The target is a HicB-like antitoxin of toxin-antitoxin system domain-containing protein from the Microgenomates group.

Target sequence: MKTSILRYNVIIRKENRTFIAYVPSLGISDFGKTLEEAKRHVREAITCHIEGLIKTATEVPPPDAEEYYISYAEIPVPAGIKFAF

Starting minibinder: GEEEREKIRELIEEYAERAEKSEDPEKVVKEFVEEAKKIAPGKVDEKKARRVAKNAKELSASSLKMLLGSLIRGIIP

Modelled complex:
Amino acid sequence: MKTSILRYNVIIRKENRTFIAYVPSLGISDFGKTLEEAKRHVREAITCHIEGLIKTATEVPPPDAEEYYISYAEIPVPAGIKFAF
Amino acid sequence: GEEEREKIRELIEEYAERAEKSEDPEKVVKEFVEEAKKIAPGKVDEKKARRVAKNAKELSASSLKMLLGSLIRGIIP
């Protein structure tokens, strides 16, 4: 049996004591109490999702590009503005 | 989009807001799961749902909403 490796980018943020993992290309999220736990949970979620797509003969999203950049922009604003939540 | 997807999106919005305001967000998430199973049977990740429910009180509203959406297979928020 031949195997292939699929790569999907994971973005993880820490929120208080919880690590939230998000997979933009698949719309999958998971979480954990440590960085490693969040990584493990989201990998399991990706695996389960992909296996489900294969079982139903549904197209699998292509792997993410090997070159990927995350950046930020700093925008000066008046002090004391309120944020929407 | 498809009728099923729209119903799930509305459910996610409703229950995320309910959970944020509830004293028992675990119960709210469990109710979400039961309603989602009626709309999209066989597509709910029940193991993850239990973890989300047990931790719902510690999650921000935006994180909870994102995680609720991720419980439903084939429905991308």
């Amino acid at each position: 049996m031949k195997t292939s490796i699929l790569r999907y980018n994971v973005i993880i943020r820490k929120e208080n004591r919880t690590f939230i993992a998000y997979v933009p290309s698949l719309g999958i999220s998971d979480f954990g109490k440590t960085l490693e736990e969040a990584k493990r949970h989201v990998r399991e979620a990706i695996t389960c999702h992909i296996e489900g797509l294969i079982k139903t003969a549904t197209e699998v999203p292509p792997p993410d590009a090997e070159e990927y950049y995350i950046s930020y922009a700093e925008i000066p604003v008046p002090a004391g503005i309120k944020f929407a939540f | 989009g498809e009728e099923e997807r729209e119903k799930i999106r509305e459910l996610i919005e409703e229950y995320a807001e309910r959970a944020e305001k509830s004293e028992d967000p675990e119960k709210v998430v469990k109710e979400f799961v039961e309603e989602a199973k009626k709309i999209a049977p066989g597509k709910v990740d029940e193991k993850k749902a239990r973890r989300v429910a047990k931790n719902a009180k510690e999650l921000s509203a935006s994180s909870l909403k994102m995680l609720l959406g991720s419980l439903i297979r084939g429905i991308i928020p």

Every structure here is a model, and every effect on binding is predicted from the modelled interface, not measured.

## Mutant 1

Changing the binder's arginine 50 to glutamine and methionine 66 to glutamate is predicted to strengthen binding. Met66, on helix 4, lay against the target's Tyr22 and Ser29. Glutamate gives up Tyr22 but hydrogen-bonds to Ser29 and forms a salt bridge with target Arg13. That charge pairing probably explains the gain, since position 50 has no lasting contact either way. This becomes the baseline.

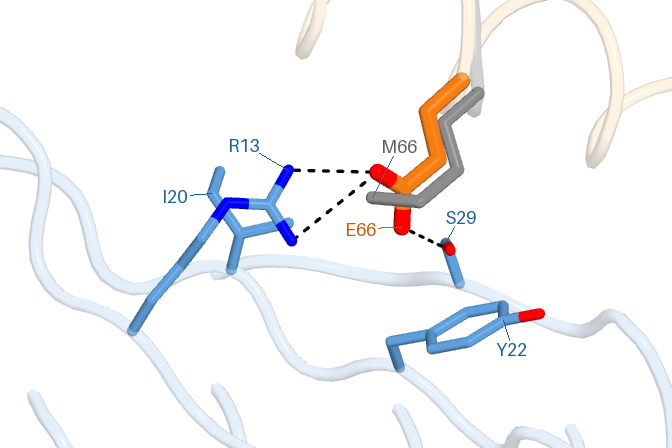
Methionine 66 to glutamate near target Arg13, Tyr22 and Ser29, with the old side chain gray, the new one orange and target residues blue. Here and below, any dashes link polar atoms that lie close in one sampled model; the description keeps to bonds found in a majority of the models.

## Mutant 2

With aspartate 45 to methionine, arginine 51 to tyrosine and isoleucine 75 to leucine, computed binding goes down. On helix 3, Tyr51 stays against the target's Phe31 and His41, but trades arginine's Asp30 salt bridge and His41 hydrogen bond for a hydrogen bond to Glu37. Binder Lys48 takes over Asp30 and releases the Ser29 backbone. Met45 reaches target Cys48 and His49, while Leu75 only grazes His49. No single culprit stands out.

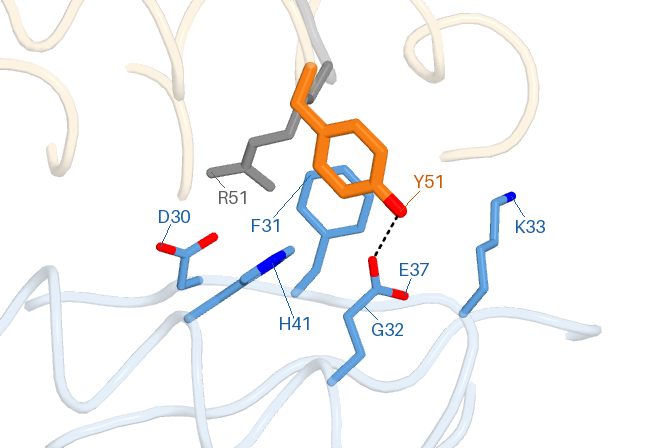
Arginine 51 to tyrosine among target Asp30, Phe31, Glu37 and His41.

## Mutant 3

Aspartate 45 to methionine with glutamate 58 to tyrosine leaves predicted binding about the same. From its loop, methionine meets the target's Ala45 and Cys48, where aspartate held nothing. Glu58 only brushed target Thr18, and Tyr58 finds no regular partner. The added packing apparently counts for little here, and the baseline stands.

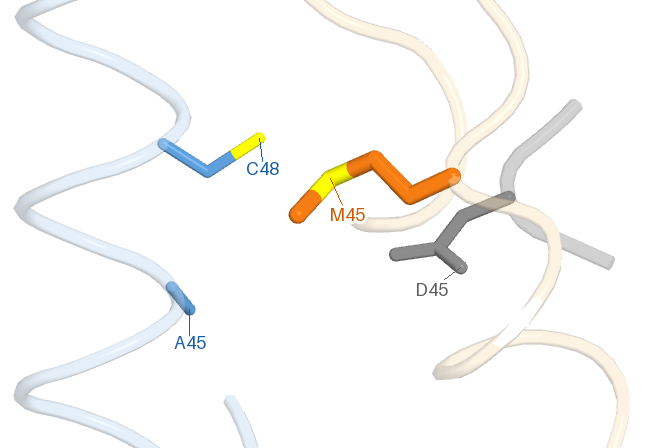
Aspartate 45 to methionine beside target Ala45 and Cys48.

## Mutant 4

Arginine 51 to tyrosine, now with alanine 61 to methionine, ranks level with the baseline. The binder shifts, putting Tyr51 against the target's Thr18, Phe31 and Lys33, while binder Lys48 inherits arginine's partners Asp30 and His41. Position 61 stays out of contact. Gains and losses seem to cancel, and neither mutation is kept.

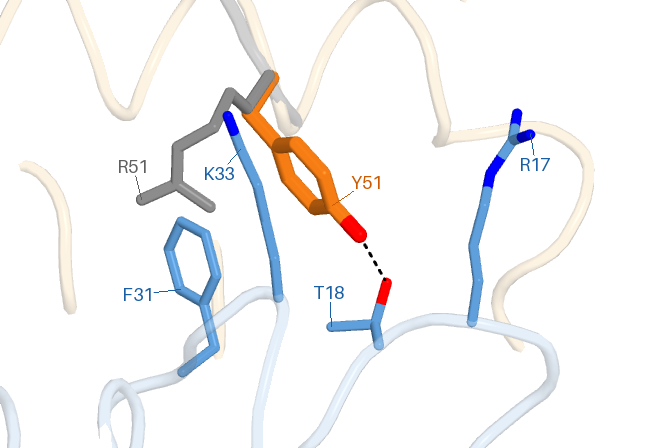
Arginine 51 to tyrosine near target Thr18, Phe31 and Lys33, with the old binder laid onto the new pose.

## Mutant 5

Combining glutamate 66 to asparagine, serine 70 to tyrosine and isoleucine 76 to glutamine makes the binder far less likely to bind, by the model, which cannot place it reliably. Asparagine lacks the charge to pair with target Arg13. Tyrosine may be too bulky where Ser70 hydrogen-bonded to the target's Ser29 backbone, and glutamine puts a polar group where Ile76 rested on Gly27. Any of these could be responsible.

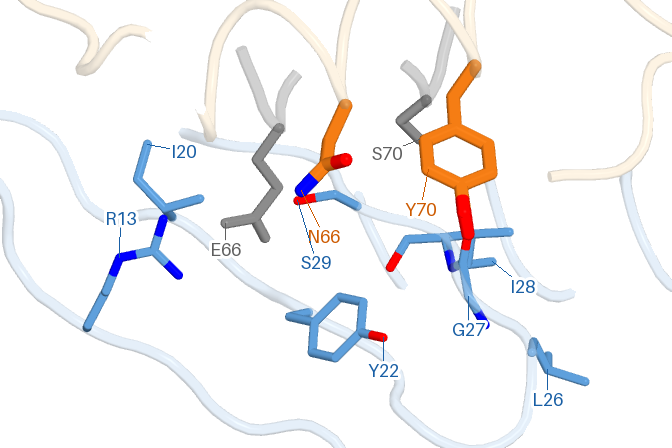
Serine 70 to tyrosine and glutamate 66 to asparagine near target Arg13, Ile28 and Ser29.

## Mutant 6

Aspartate 45 to methionine, glutamate 58 to tyrosine and arginine 73 to methionine together rank higher. Only the last distinguishes this from mutant 3, so it earns the credit in this background. Arg73 had no stable partner, whereas Met73 joins Met45 on the target's Cys48, plausibly making a small hydrophobic cluster. Binder Ser70 adds a backbone hydrogen bond to target His49, and Tyr58 remains unengaged. All three mutations enter the baseline.

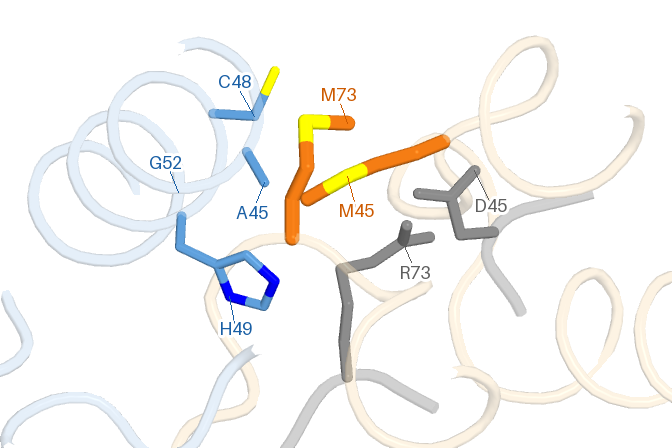
Aspartate 45 to methionine and arginine 73 to methionine around target Cys48 and His49.

## Mutant 7

Predicted binding is much weaker with arginine 51 to lysine, leucine 59 to tyrosine and isoleucine 76 to threonine, and no dependable pose emerges. Lysine keeps the charge but lacks the flat group arginine offered the target's Phe31 and His41. Threonine may cover target Leu26 and Leu53 less well than Ile76 did, and tyrosine adds bulk where Leu59 skimmed Thr18 and Ile20.

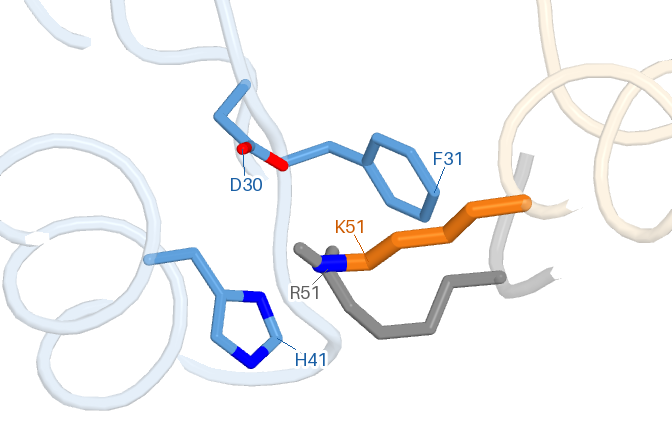
Arginine 51 to lysine beside target Asp30, Phe31 and His41.

## Mutant 8

Glutamate 66 to valine plus leucine 67 to isoleucine is predicted to weaken binding. Valine packs against the target's Tyr22, Ile28 and Ser29 but forfeits the Arg13 salt bridge and Ser29 hydrogen bond. Leu67 spanned target Ser29, Asp30 and Phe31, while isoleucine reaches only Ser29. Both losses could matter, and side chains branched next to the backbone also tend to suit helices less well.

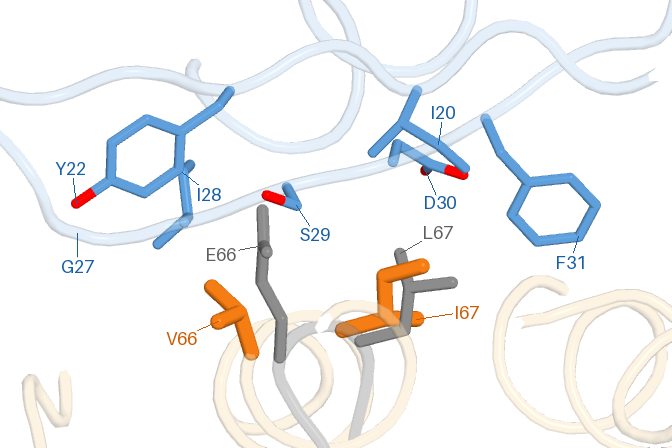
Glutamate 66 to valine and leucine 67 to isoleucine facing target Tyr22 and Ile28 through Phe31.

## Mutant 9

Computed binding drops steeply with arginine 51 to glutamate, asparagine 55 to glutamate and leucine 67 to arginine, leaving the pose uncertain. All three original residues touched the target's Phe31. The mutations likely surround that ring with poorly accommodated charges, and Glu51 may repel target Asp30, which arginine attracted.

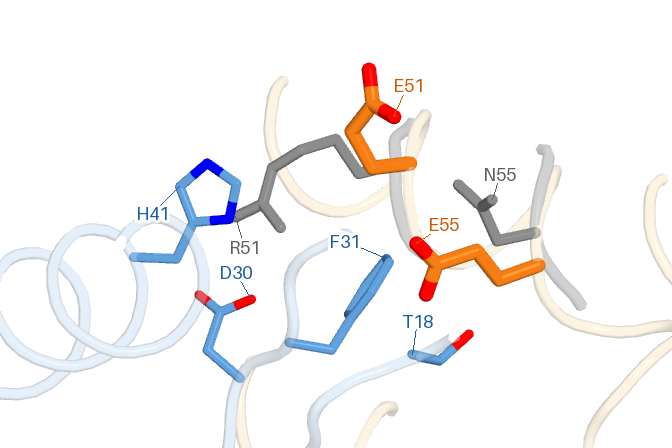
Arginine 51 to glutamate and asparagine 55 to glutamate near target Asp30, Phe31 and His41, with the mutant laid onto the earlier pose.

## Mutant 10

The mutant carrying lysine 30 to glutamate, methionine 45 to asparagine and methionine 73 to lysine ranks lower. Both methionines lay on the target's Cys48, and neither polar replacement holds a contact. Binder Ser70 also loses its bond to target His49. Position 30, on helix 2, contacts nothing, so the lost hydrophobic cluster is the likelier cause.

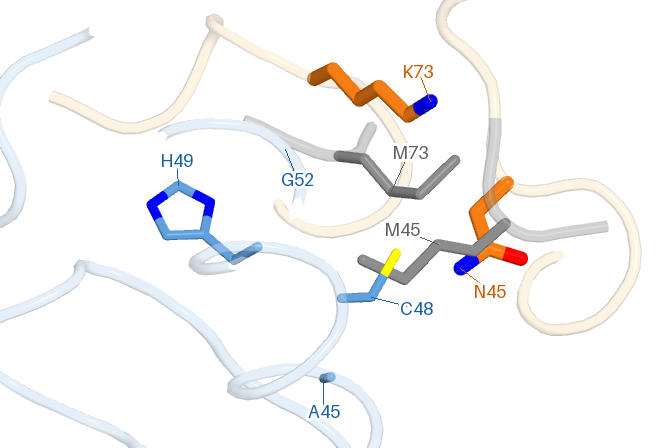
Methionine 45 to asparagine and methionine 73 to lysine near target Cys48 and His49.

## Mutant 11

Glutamate 20 to lysine, glutamate 66 to tyrosine and isoleucine 72 to phenylalanine give weaker predicted binding. Tyr66 abandons the target's Arg13 and scarcely meets Ser29, which again suggests that the carboxylate matters. Binder position 20 stays off the interface, and Phe72 only brushes target His49, as isoleucine did.

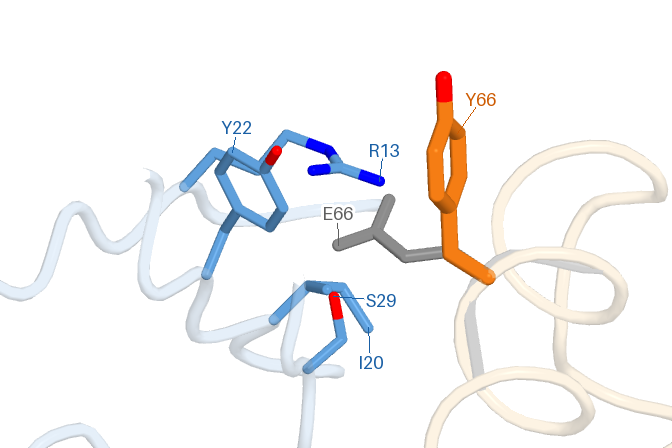
Glutamate 66 to tyrosine near target Arg13 and Ser29.

## Mutant 12

With serine 70 to tyrosine and isoleucine 76 to tryptophan, the binder is much less likely to bind, by the model, and has no trustworthy placement. Ser70 sat close against the target's Ile28 and Ser29, and Ile76 against Leu26 and Leu53. Large rings may not fit, though as in mutant 5 these two positions change together and cannot be judged separately.

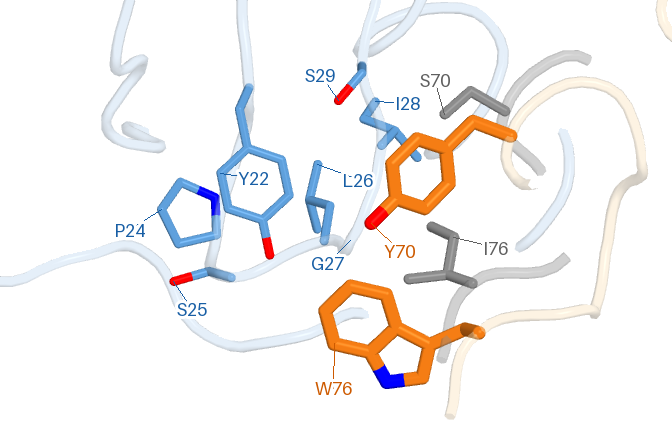
Serine 70 to tyrosine and isoleucine 76 to tryptophan along target Leu26 through Ser29.

## Mutant 13

Isoleucine 12 to alanine with arginine 51 to tyrosine is predicted to strengthen binding. Tyr51 lies against the target's Phe31, Lys33, Glu37 and His41 and hydrogen-bonds to Glu37. Arginine's Asp30 salt bridge goes, but binder Lys48 gains one with target Glu44. Position 12, on helix 1, makes no contact. Given mutants 2 and 4, any benefit from tyrosine seems to depend on the surrounding sequence. Both mutations are carried forward.

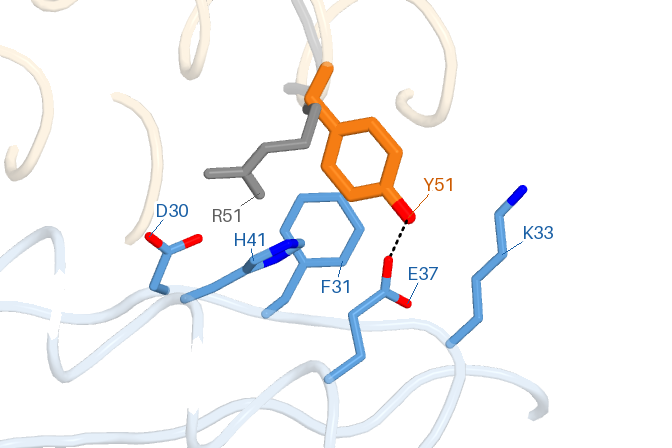
Arginine 51 to tyrosine against target Phe31, Lys33, Glu37 and His41.

## Mutant 14

Glutamate 66 to aspartate, methionine 73 to glycine and proline 77 to glutamine rank far lower. Aspartate keeps the charge but, one carbon shorter, hardly reaches the target's Arg13 and Ser29. Glycine loses the contact Met73 now makes with target Gly52, while Gln77 rests on Gly27 as proline did. Lost reach at positions 66 and 73 probably matters most.

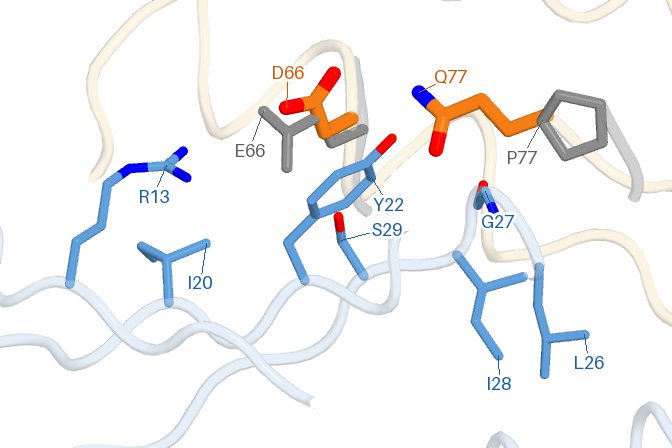
Proline 77 to glutamine and glutamate 66 to aspartate near target Gly27, Ser29 and Arg13.

## Mutant 15

Tyrosine 51 to glutamate, glutamate 66 to threonine and isoleucine 75 to phenylalanine send computed binding sharply down. Of tyrosine's partners on the target, Glu51 retains only a glancing contact with Phe31. Thr66 loses the salt bridge to target Arg13, and binder Lys48 comes away from His41 and Glu44. Phe75 gains a backbone hydrogen bond to target His49, apparently too little to compensate.

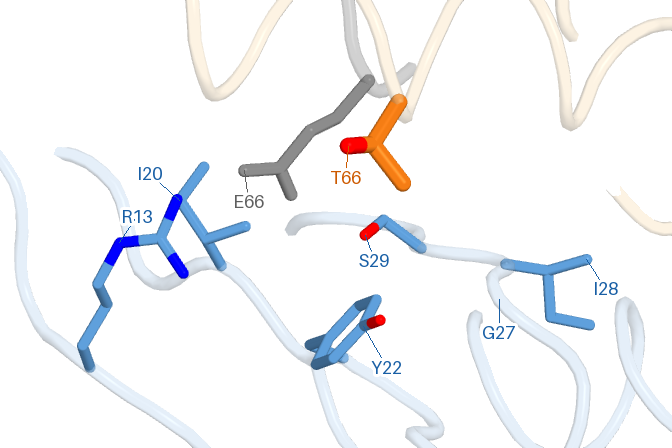
Glutamate 66 to threonine near target Arg13, Tyr22 and Ser29.

## Mutant 16

Predicted binding is stronger with lysine 30 to glutamate, valine 52 to threonine and leucine 59 to isoleucine. Leu59 lay on the target's Thr18, whereas isoleucine turns to Phe31, which Thr52 touches as valine did. Binder Tyr58 picks up target Arg17, and position 30 remains unengaged. Fuller packing around Phe31 may help, though no mutation is isolated. All three are kept.

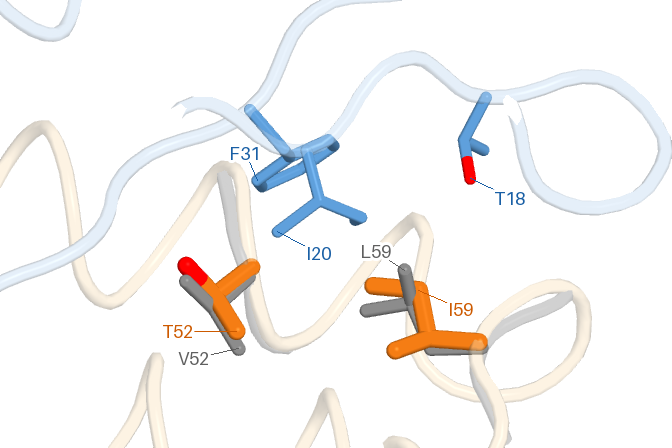
Leucine 59 to isoleucine and valine 52 to threonine near target Thr18 and Phe31.

## What the predictions favor

Mutant 16 is the best design overall, ranking far above the start with a confidently modelled interface.

Final minibinder: GEEEREKIRELAEEYAERAEKSEDPEKVVEEFVEEAKKIAPGKVMEKKAQYTAKNAKYISASSLKELLGSLIMGIIP

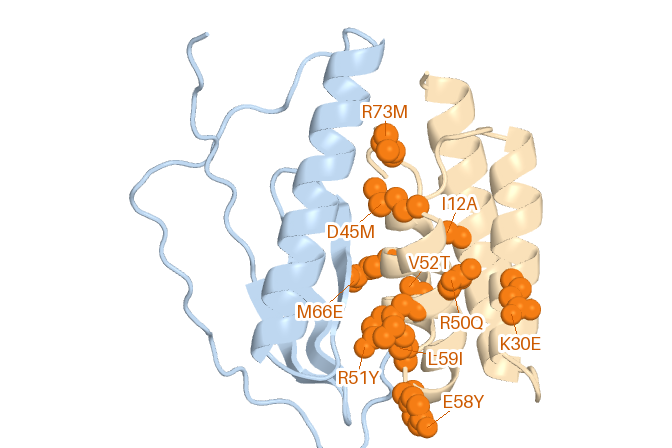
The final complex, with the target pale blue, the binder pale orange and side chains that differ from the start as orange spheres.

The predictions favor glutamate at binder position 66, long enough to reach the target's Arg13 and Ser29. Every mutant that replaces it ranks lower, though each carries other mutations too. Nearby, binder Ser60 and Ser63 hydrogen-bond to target Glu15.

The target's Phe31 is best served by close, uncharged packing, supplied by Tyr51, Thr52, Asn55, Ile59 and Leu67. Arginine also works at position 51, while the binder's Lys48 pairs with target Asp30 and Glu44. Methionines at binder positions 45 and 73 suit the target helix bearing Cys48, His49 and Gly52. A small Ser70 fits against the target's Ser29 backbone, and aliphatic Ile76 covers Leu26 and Leu53.

The combined mutants argue against shortening or neutralizing Glu66, putting glutamate at 51, crowding Phe31 with new charges, replacing the methionines with polar residues or glycine, placing a bulky ring at 70, and making position 76 polar or much larger.